# Reading a Designed Interface on ApaG

The target is Protein ApaG from Spermatophyta, the seed plants; the chain shown may be one domain of it. The binder is a minibinder of 89 residues. Everything said here about structure or binding is inferred by computation; none of it has been observed in an experiment.

Target sequence: MDAASYRDELNNIAPHSLLKCCSDATTLGIRVQVRSVYIEGRSQPSKGLYFFAYRIRITNNSDHPVQLLRRHWIITDANGRTENVWGIGVVGEQPLILPGNSFEYSSACPLNTPNGRMEGDYEMIHFERVGSRSFNVAIAPFSLSLLGDDEGCVI

Starting binder sequence: MKRIRIEEKVLKFPVKTKKGTKKLIVRILRLFSIKNYFIVQPLGSPPDLATLENFKEVLREEGVSEEDVERVEKELIEYLKENYPEYLN

The two are predicted to dock like this:
């Protein structure tokens, strides 16, 4: 993190510099909770390599079984560069989540900067409904930070 | 608008560990021009990060048998030669 980002925080410029390392959002009864953490033991700051892990809990509070089909991540580094990642499922799975159940997983995000942010969505479908259309479930924005926000995140 | 679409590739390798045969997941994902790294995990474990240089060491830390460490590296390199040759430079 450069000195300009620190000064912006001190000068109360743009609240996005205060984005937590966690997020929580519900779409159509599907709750997505995320928490990120810096992984020092796998990072190489001298080579500009910063690794973050994140944990996600997806809770189905709807009345229907849902299946996660695809994910979309929007990842932004400290230089404002943004990349979009698309993938089938999560961690090699397309989990079926029954009403009242949760699915949890962890993954990682490398950056060239000591902070950044992630947001995105999951594409899901109602399982067992013939002709069902897919729908998107939001993953609310959260920060990836060396400094962390460890006390405000519950997952 | 400079919008870059990145698709993750997921490789699955059966491997023997002290706790039995597991499915090792190796994910190939390039972000922000960071290349030559892989996200490695057994199913249901926290992810680990590897490069080609330390790939075998990371697999050993995950408890993969030495025979399968050598086999998986060989198979990964053959996949990269055909699909991502820039990872081998």
């Amino acid at each position: 993190m450069d000195a300009a980002s620190y000064r912006d925080e001190l000068n109360n410029i743009a609240p996005h510099s205060l984005l937590k390392c966690c997020s929580d959002a519900t779409t159509l009864g599907i709750r997505v909770q995320v928490r990120s953490v810096y992984i020092e033991g796998r990072s190489q700051p001298s080579k500009g390599l910063y690794f973050f892990a994140y944990r996600i809990r997806i809770t189905n509070n709807s009345d229907h079984p849902v299946q996660l089909l695809r994910r979309h991540w929007i990842i932004t580094d400290a230089n404002g560069r943004t990349e979009n990642v698309w993938g089938i499922g999560v961690v090699g799975e397309q989990p079926l989540i029954l009403p009242g159940n949760s699915f949890e997983y962890s993954s990682a995000c490398p950056l060239n900067t000591p902070n950044g942010r992630m947001e995105g969505d999951y594409e899901m479908i109602h399982f067992e409904r013939v002709g069902s259309r897919s729908f998107n479930v939001a993953i609310a924005p959260f920060s990836l930070s060396l400094l962390g926000d460890d006390e405000g995140c519950v997952i | 608008m400079k919008r870059i679409r990145i698709e993750e590739k997921v490789l699955k390798f059966p491997v023997k560990t002290k706790k039995g045969t597991k499915k090792l997941i190796v994910r190939i994902l390039r972000l922000f021009s960071i290349k030559n790294y892989f996200i490695v995990q057994p199913l249901g474990s926290p992810p680990d990060l590897a490069t080609l240089e330390n790939f075998k060491e990371v697999l050993r830390e995950e408890g993969v048998s030495e025979e399968d460490v050598e086999r998986v590296e060989k198979e990964l390199i053959e996949y990269l030669k055909e699909n991502y040759p820039e990872y081998l430079n």

The target site is built mostly from strands. One stretch runs from R81 to W86 and another from S106 to L111, with F51, R70, R71, I75 and D77 close by. Loops add R42, G48, L49, V91, G92, E93 and N112. Greasy residues thus sit beside charged ones of both signs. In the starting model, binder F32 and I34 lie on the greasy parts, binder E8 pairs with target R71, and binder D48 pairs with target R42. Both chains have a residue called L49, so watch which is meant.

Each mutant below changes the running best, which at first is the starting design.

## 1. R3Y/R5L

Problem: Two binder loop arginines change together. R3 only grazes target N84, while R5 lies against target W86. What happens when they become tyrosine and leucine?

Solution: The pair is predicted to be neutral, and the running best stays as it is. Y3 now rests properly on N84, and L5 keeps the contact with W86. Leucine's greasy side chain can probably stand in for arginine against the tryptophan, which would fit so small an effect.

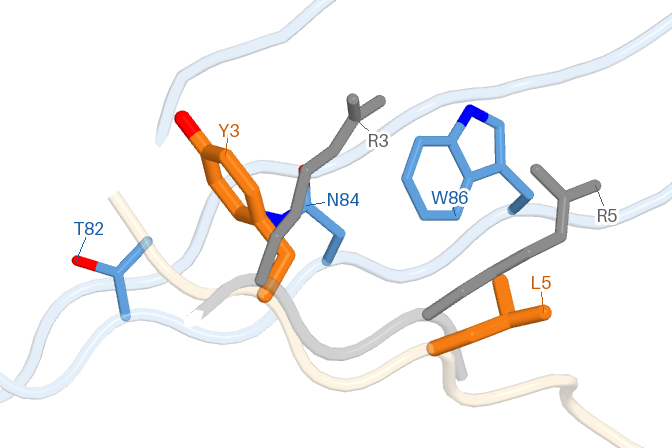
Binder changes R3Y and R5L near target T82, N84 and W86, with old side chains in gray, new ones in orange and target residues in blue. These views use one predicted model apiece and draw its polar contacts as dashes; the text goes by what most predictions agree on, which may be fewer bonds.

## 2. R5Y/I34G

Problem: R5 again, now to tyrosine, joined by I34G. Binder I34 sits in a loop against target L49, P110, L111 and N112. Can the interface take both changes?

Solution: This mutant is far less likely to bind, by the model, and is dropped. The prediction no longer settles on a reliable way of docking, so there are no new contacts to read. Glycine has no side chain to cover the greasy patch, a likely part of the trouble, but the two changes are not separated.

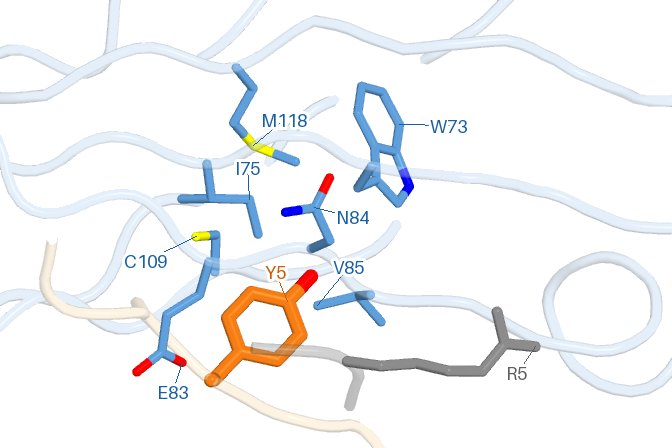
Binder change R5Y, laid onto the earlier design's pose, near target residues including E83, N84 and V85.

## 3. R30H

Problem: Binder R30, in a loop, just reaches target E83. Does it matter if this arginine becomes histidine?

Solution: Hardly at all: the change is predicted to be neutral, and the running best stands. H30 touches E83 as faintly as R30 did, and F32 loses its contact with target T82. A side chain that does so little at the interface probably has little to lose.

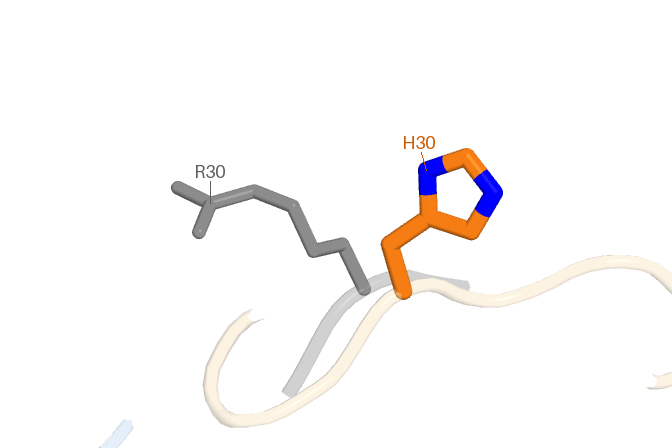
Binder change R30H, with no target residue close enough to be drawn.

## 4. Y37F

Problem: Binder Y37 rests on target P110. Phenylalanine keeps the ring and removes the hydroxyl. Is that hydroxyl needed?

Solution: Apparently not, since the mutant is predicted to bind about as well as the running best, which is kept. F37 still rests on P110. The aromatic ring seems to supply what this contact needs.

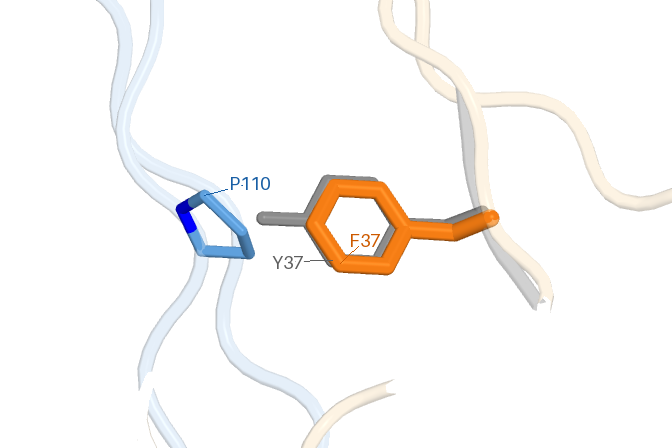
Binder change Y37F beside target P110.

## 5. L49Q/E61I

Problem: Binder L49, on a strand, packs against target F51. Binder E61, on a helix, comes only marginally close to target R42. What follows if they become glutamine and isoleucine?

Solution: The mutant is a poorer predicted binder and is not carried forward. The model offers no dependable pose, so the new side chains cannot be assigned contacts. Polar glutamine is probably a weak partner for F51, though E61I may share the blame.

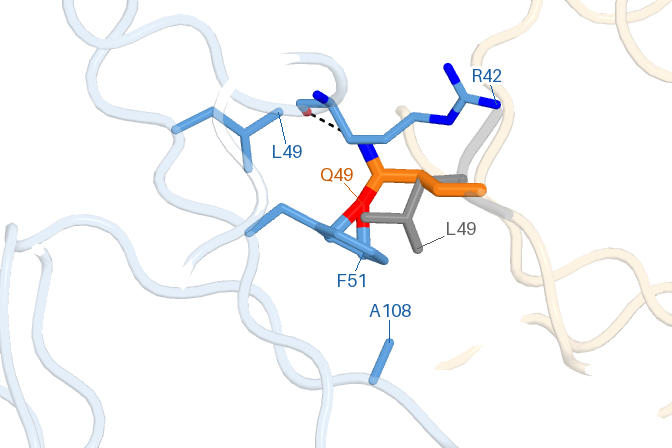
Binder change L49Q near target R42, L49, F51 and A108.

## 6. F32K/P47N

Problem: Binder F32 is the busiest side chain in the loop, touching target I75, T76, D77, R81, T82, E83 and L111, while its backbone hydrogen-bonds to E83. Binder P47 covers target S106, S107 and A108. Can lysine and asparagine replace them?

Solution: The modelled interface deteriorates badly, and the running best is unchanged. Once more no trustworthy docked arrangement emerges. Lysine puts a charge where an aromatic ring had been buried among many neighbours, a plausible cause, although P47N is not tested apart from it.

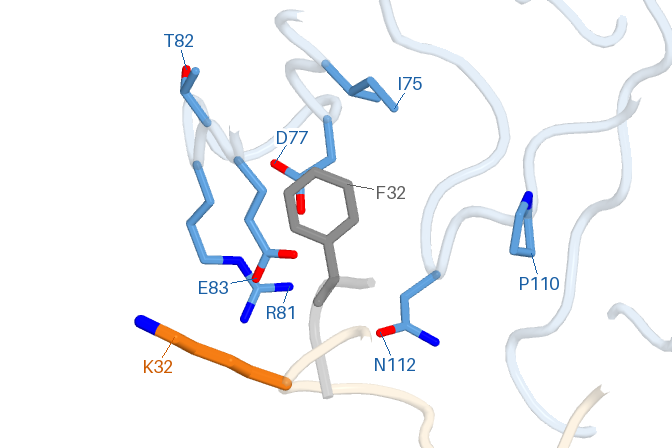
Binder change F32K, laid onto the earlier design's pose, near target residues including I75, D77, R81 and E83.

## 7. K12R

Problem: Binder K12, on a strand, scarcely meets target G92. Arginine keeps the positive charge but is larger and has more hydrogen-bonding groups. Is that worth anything here?

Solution: Yes: the change is predicted to be beneficial, and K12R joins the running best. R12 packs on G92 and hydrogen-bonds to its backbone. Elsewhere, binder R27 gains a bond to the backbone of A108, L29 moves from V85 to P110, and Y37 moves from P110 to target L49. Arginine's extra hydrogen-bonding capacity likely helps.

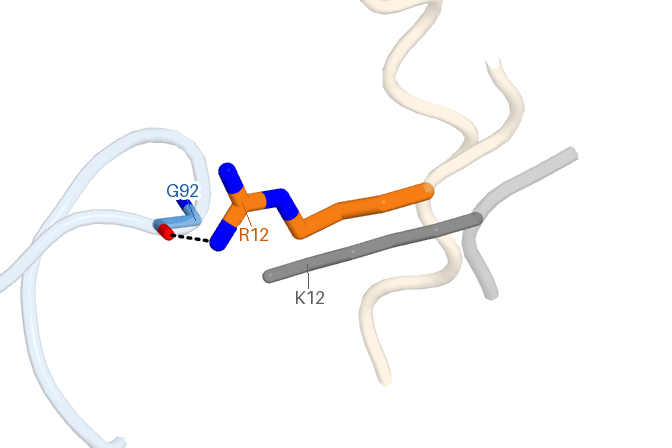
Binder change K12R beside target G92.

## 8. R5H/L43R

Problem: Binder R5 still lies on target W86, and binder L43 packs on target V91 and E93. Histidine and arginine take their places. Does a positive charge facing E93 pay?

Solution: Not in this pairing, which is predicted to impair binding; the running best stays. H5 keeps W86, and R43 does form a salt bridge with E93, but the contact with V91 goes. Binder R27 also loses its bond to A108, and S33 loses its backbone bond to N112. The contacts do not show which change does the harm.

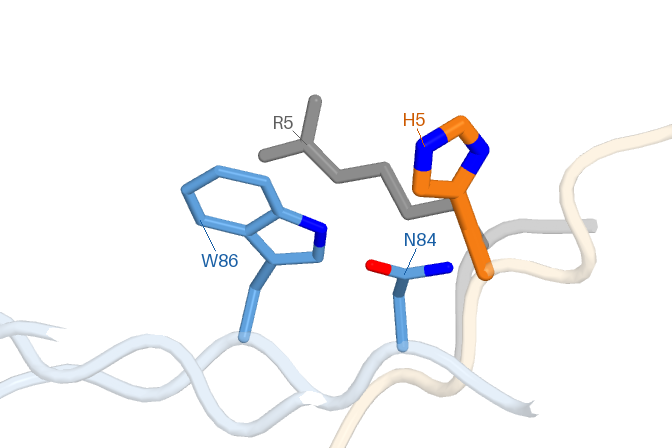
Binder change R5H, with the old binder laid onto the new pose, near target N84 and W86.

## 9. R27Y/L31Q

Problem: Binder R27 hydrogen-bonds to target S107 and to the backbone of A108, despite sitting near the like-charged R71. Binder L31 packs on I75, E83 and P110. What if they become tyrosine and glutamine?

Solution: By the model, this mutant is less likely to bind, and it is set aside. Y27 makes only slight contact with V91, and both of R27's bonds vanish. Q31 holds P110 and bonds to its backbone, but leaves I75 and E83. The lost contacts probably matter, without telling us which change costs more.

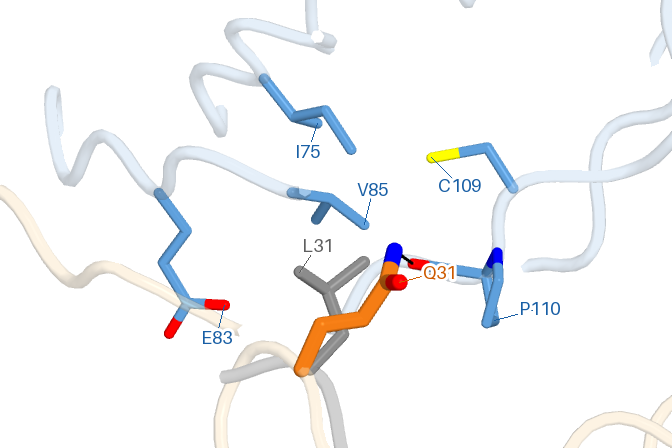
Binder change L31Q near target I75, E83, V85, C109 and P110.

## 10. I34E

Problem: Binder I34 touches target L49, P110, L111 and N112, and target R81 is nearby. Could a glutamate profit from that arginine?

Solution: The change is predicted to be strongly deleterious, and the running best is retained. E34 does pair with R81 and still packs on N112, but it gives up L49, P110 and L111. A charge is probably costly on this greasy patch, more than one salt bridge repays.

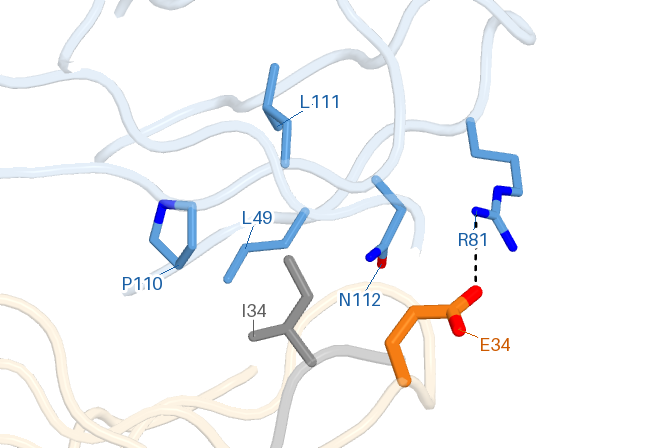
Binder change I34E near target L49, R81, P110, L111 and N112.

## 11. I6N/I25V

Problem: Binder I6 packs on target E83 and V85, and its backbone bonds with N84 and W86. Binder I25, on a strand, only brushes V91 and G92. What do asparagine and valine do there?

Solution: The modelled interface improves, and both changes enter the running best. N6 drops the side-chain packing but keeps both backbone bonds; V25 touches as lightly as before, and F32 regains T82. Perhaps a polar side chain suits position 6, but the contacts do not explain the gain, nor divide it between the two.

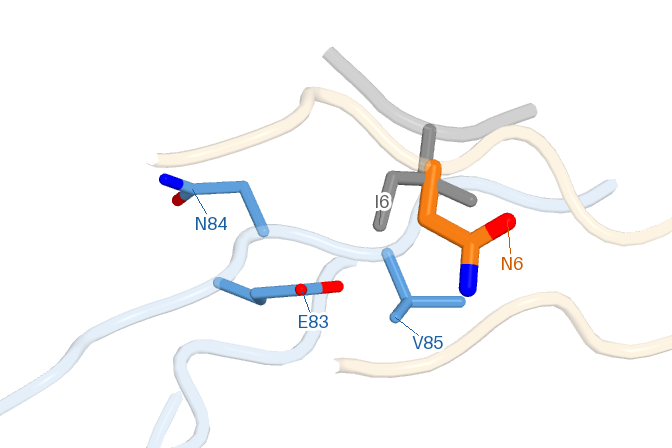
Binder change I6N, with the old binder laid onto the new pose, near target E83, N84 and V85.

## 12. I34E

Problem: The running best now carries N6, R12 and V25, and I34 still covers target L49, P110, L111 and N112. Does glutamate fare differently in this new setting?

Solution: No; it is again a far poorer predicted binder, and nothing is carried forward. E34 pairs with R81 but loses all four of isoleucine's contacts. Binder F32 also lets go of L111, and S33 loses its bonds to N112. The same inference holds: the charge fits the greasy patch poorly.

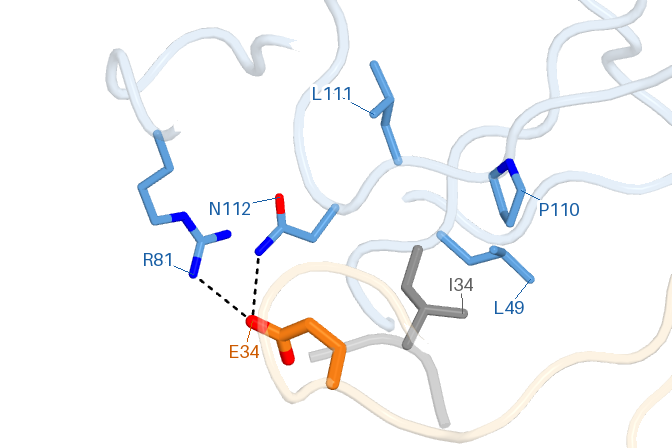
Binder change I34E, in the updated design, near target L49, R81, P110, L111 and N112.

## 13. F32P/L49M

Problem: Binder F32 contacts target I75, D77, R81, T82, E83 and L111, with a backbone bond to E83. Binder L49 packs on target L49 and F51. Would proline and methionine serve?

Solution: The pair is predicted to impair binding severely, so the running best stays. P32 retains only E83. M49 keeps F51 and adds P110, while contacts made by binder E8, R12 and L43 are lost. Proline is smaller than phenylalanine and has no aromatic ring, which probably leaves much of the site uncovered.

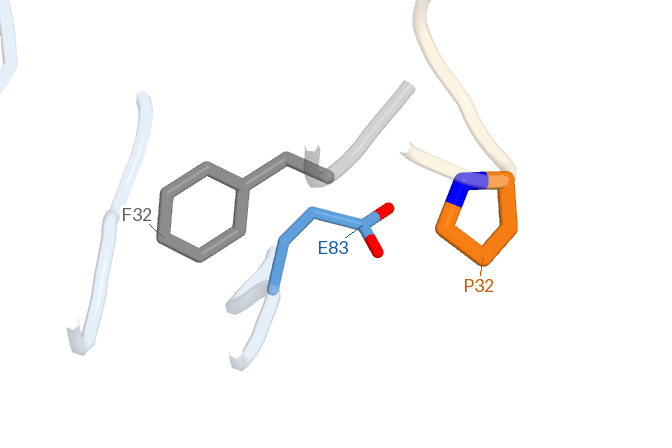
Binder change F32P, with the old binder laid onto the new pose, near target E83.

## 14. F32S/P47L

Problem: The same F32 now becomes serine, and P47, on target S106, S107 and A108, becomes leucine. Can a small polar residue hold the centre?

Solution: The mutant is much less likely to bind, by the model, and is discarded. S32 keeps the backbone bond to E83 and adds a side-chain one, but every other contact of F32 is gone. L47 holds S106 and S107 without A108, and the whole binder shifts. Lost aromatic bulk is the likelier reason, though P47L comes along with it.

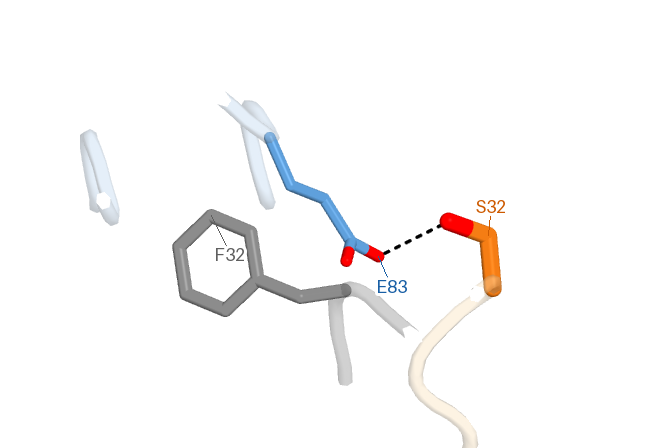
Binder change F32S, with the old binder laid onto the new pose, near target E83.

## 15. I34L/L49I

Problem: Two greasy residues change shape but not character. Binder I34 covers target L49, P110, L111 and N112; binder L49 covers target L49 and F51. Does such a small adjustment register?

Solution: It does: the pair is predicted to be beneficial, and both changes are carried forward. L34 keeps P110, L111 and N112 but leaves L49. I49 keeps its two partners and adds P110, which binder I39 now reaches too. Fuller greasy cover of P110 may explain the gain, shared between the changes.

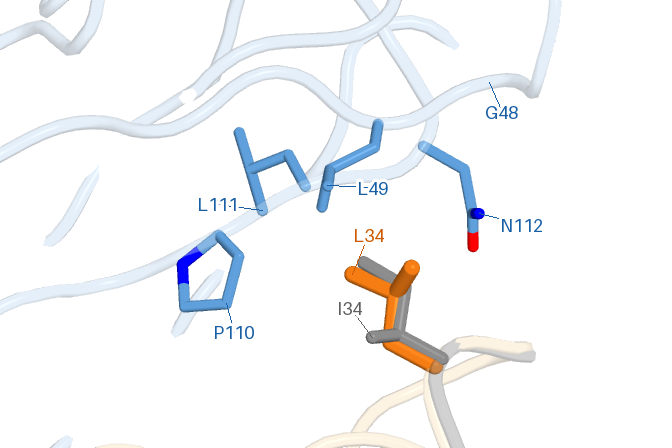
Binder change I34L near target G48, L49, P110, L111 and N112.

## 16. R27K/L34E

Problem: Binder R27 bonds to target S107 and to the backbone of A108, and L34 packs on P110, L111 and N112. What do lysine and glutamate make of these places?

Solution: This is a poorer predicted binder, and the running best remains. K27 keeps S107 but loses A108. E34 pairs with R81 and bonds to N112, yet leaves P110 and L111. Charge on the greasy patch is again a likely cost, with K27's share unknown.

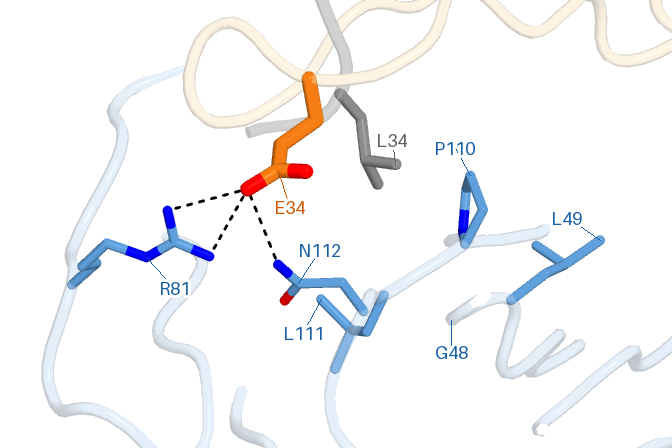
Binder change L34E near target G48, L49, R81, P110, L111 and N112.

## The overall best

The overall best is the design from mutant 15, carrying I6N, K12R, I25V, I34L and L49I. It is predicted to bind far better than the starting design, with a confidently modelled interface.

Final binder sequence: MKRIRNEEKVLRFPVKTKKGTKKLVVRILRLFSLKNYFIVQPLGSPPDIATLENFKEVLREEGVSEEDVERVEKELIEYLKENYPEYLN

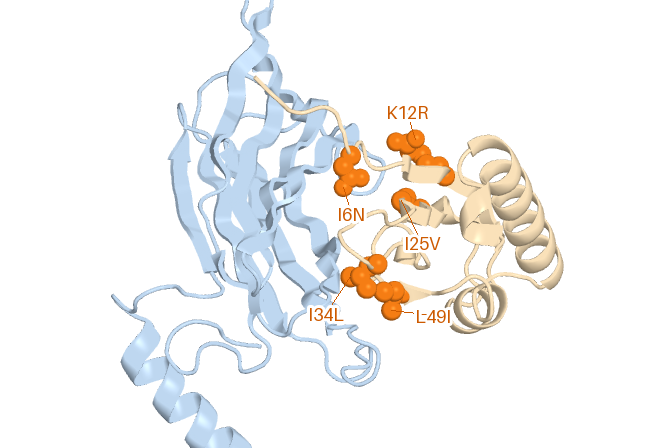
The whole final complex, with the target in pale blue, the binder in pale orange and the side chains that differ from the start as orange spheres.

## What this target wants from a binder

The predictions favor a large aromatic residue at binder position 32, spanning I75 to L111 on the target. Lysine, proline and serine all do far worse there, though each arrives with a second change. Position 34 favors a greasy side chain against P110 and L111. Glutamate fails there twice on its own, even while pairing with R81, so a salt bridge is no sufficient reason to put a charge on this patch.

Position 49 also appears to favor greasy residues facing F51, and isoleucine belongs to the best design, but no change there is tested alone. At position 12, arginine is the clearest single gain, reaching G92. At position 27, arginine bonds to S107 and A108, and both replacements come in poorer pairs. Position 6 accepts asparagine while its backbone bonds hold.

Keep E8 facing R71 and D48 facing R42, two modelled salt bridges that no mutant here tests directly. Positions 30 and 37 tolerate the mild changes tried. Above all, the predictions advise against trading greasy cover near P110 and L111 for charge.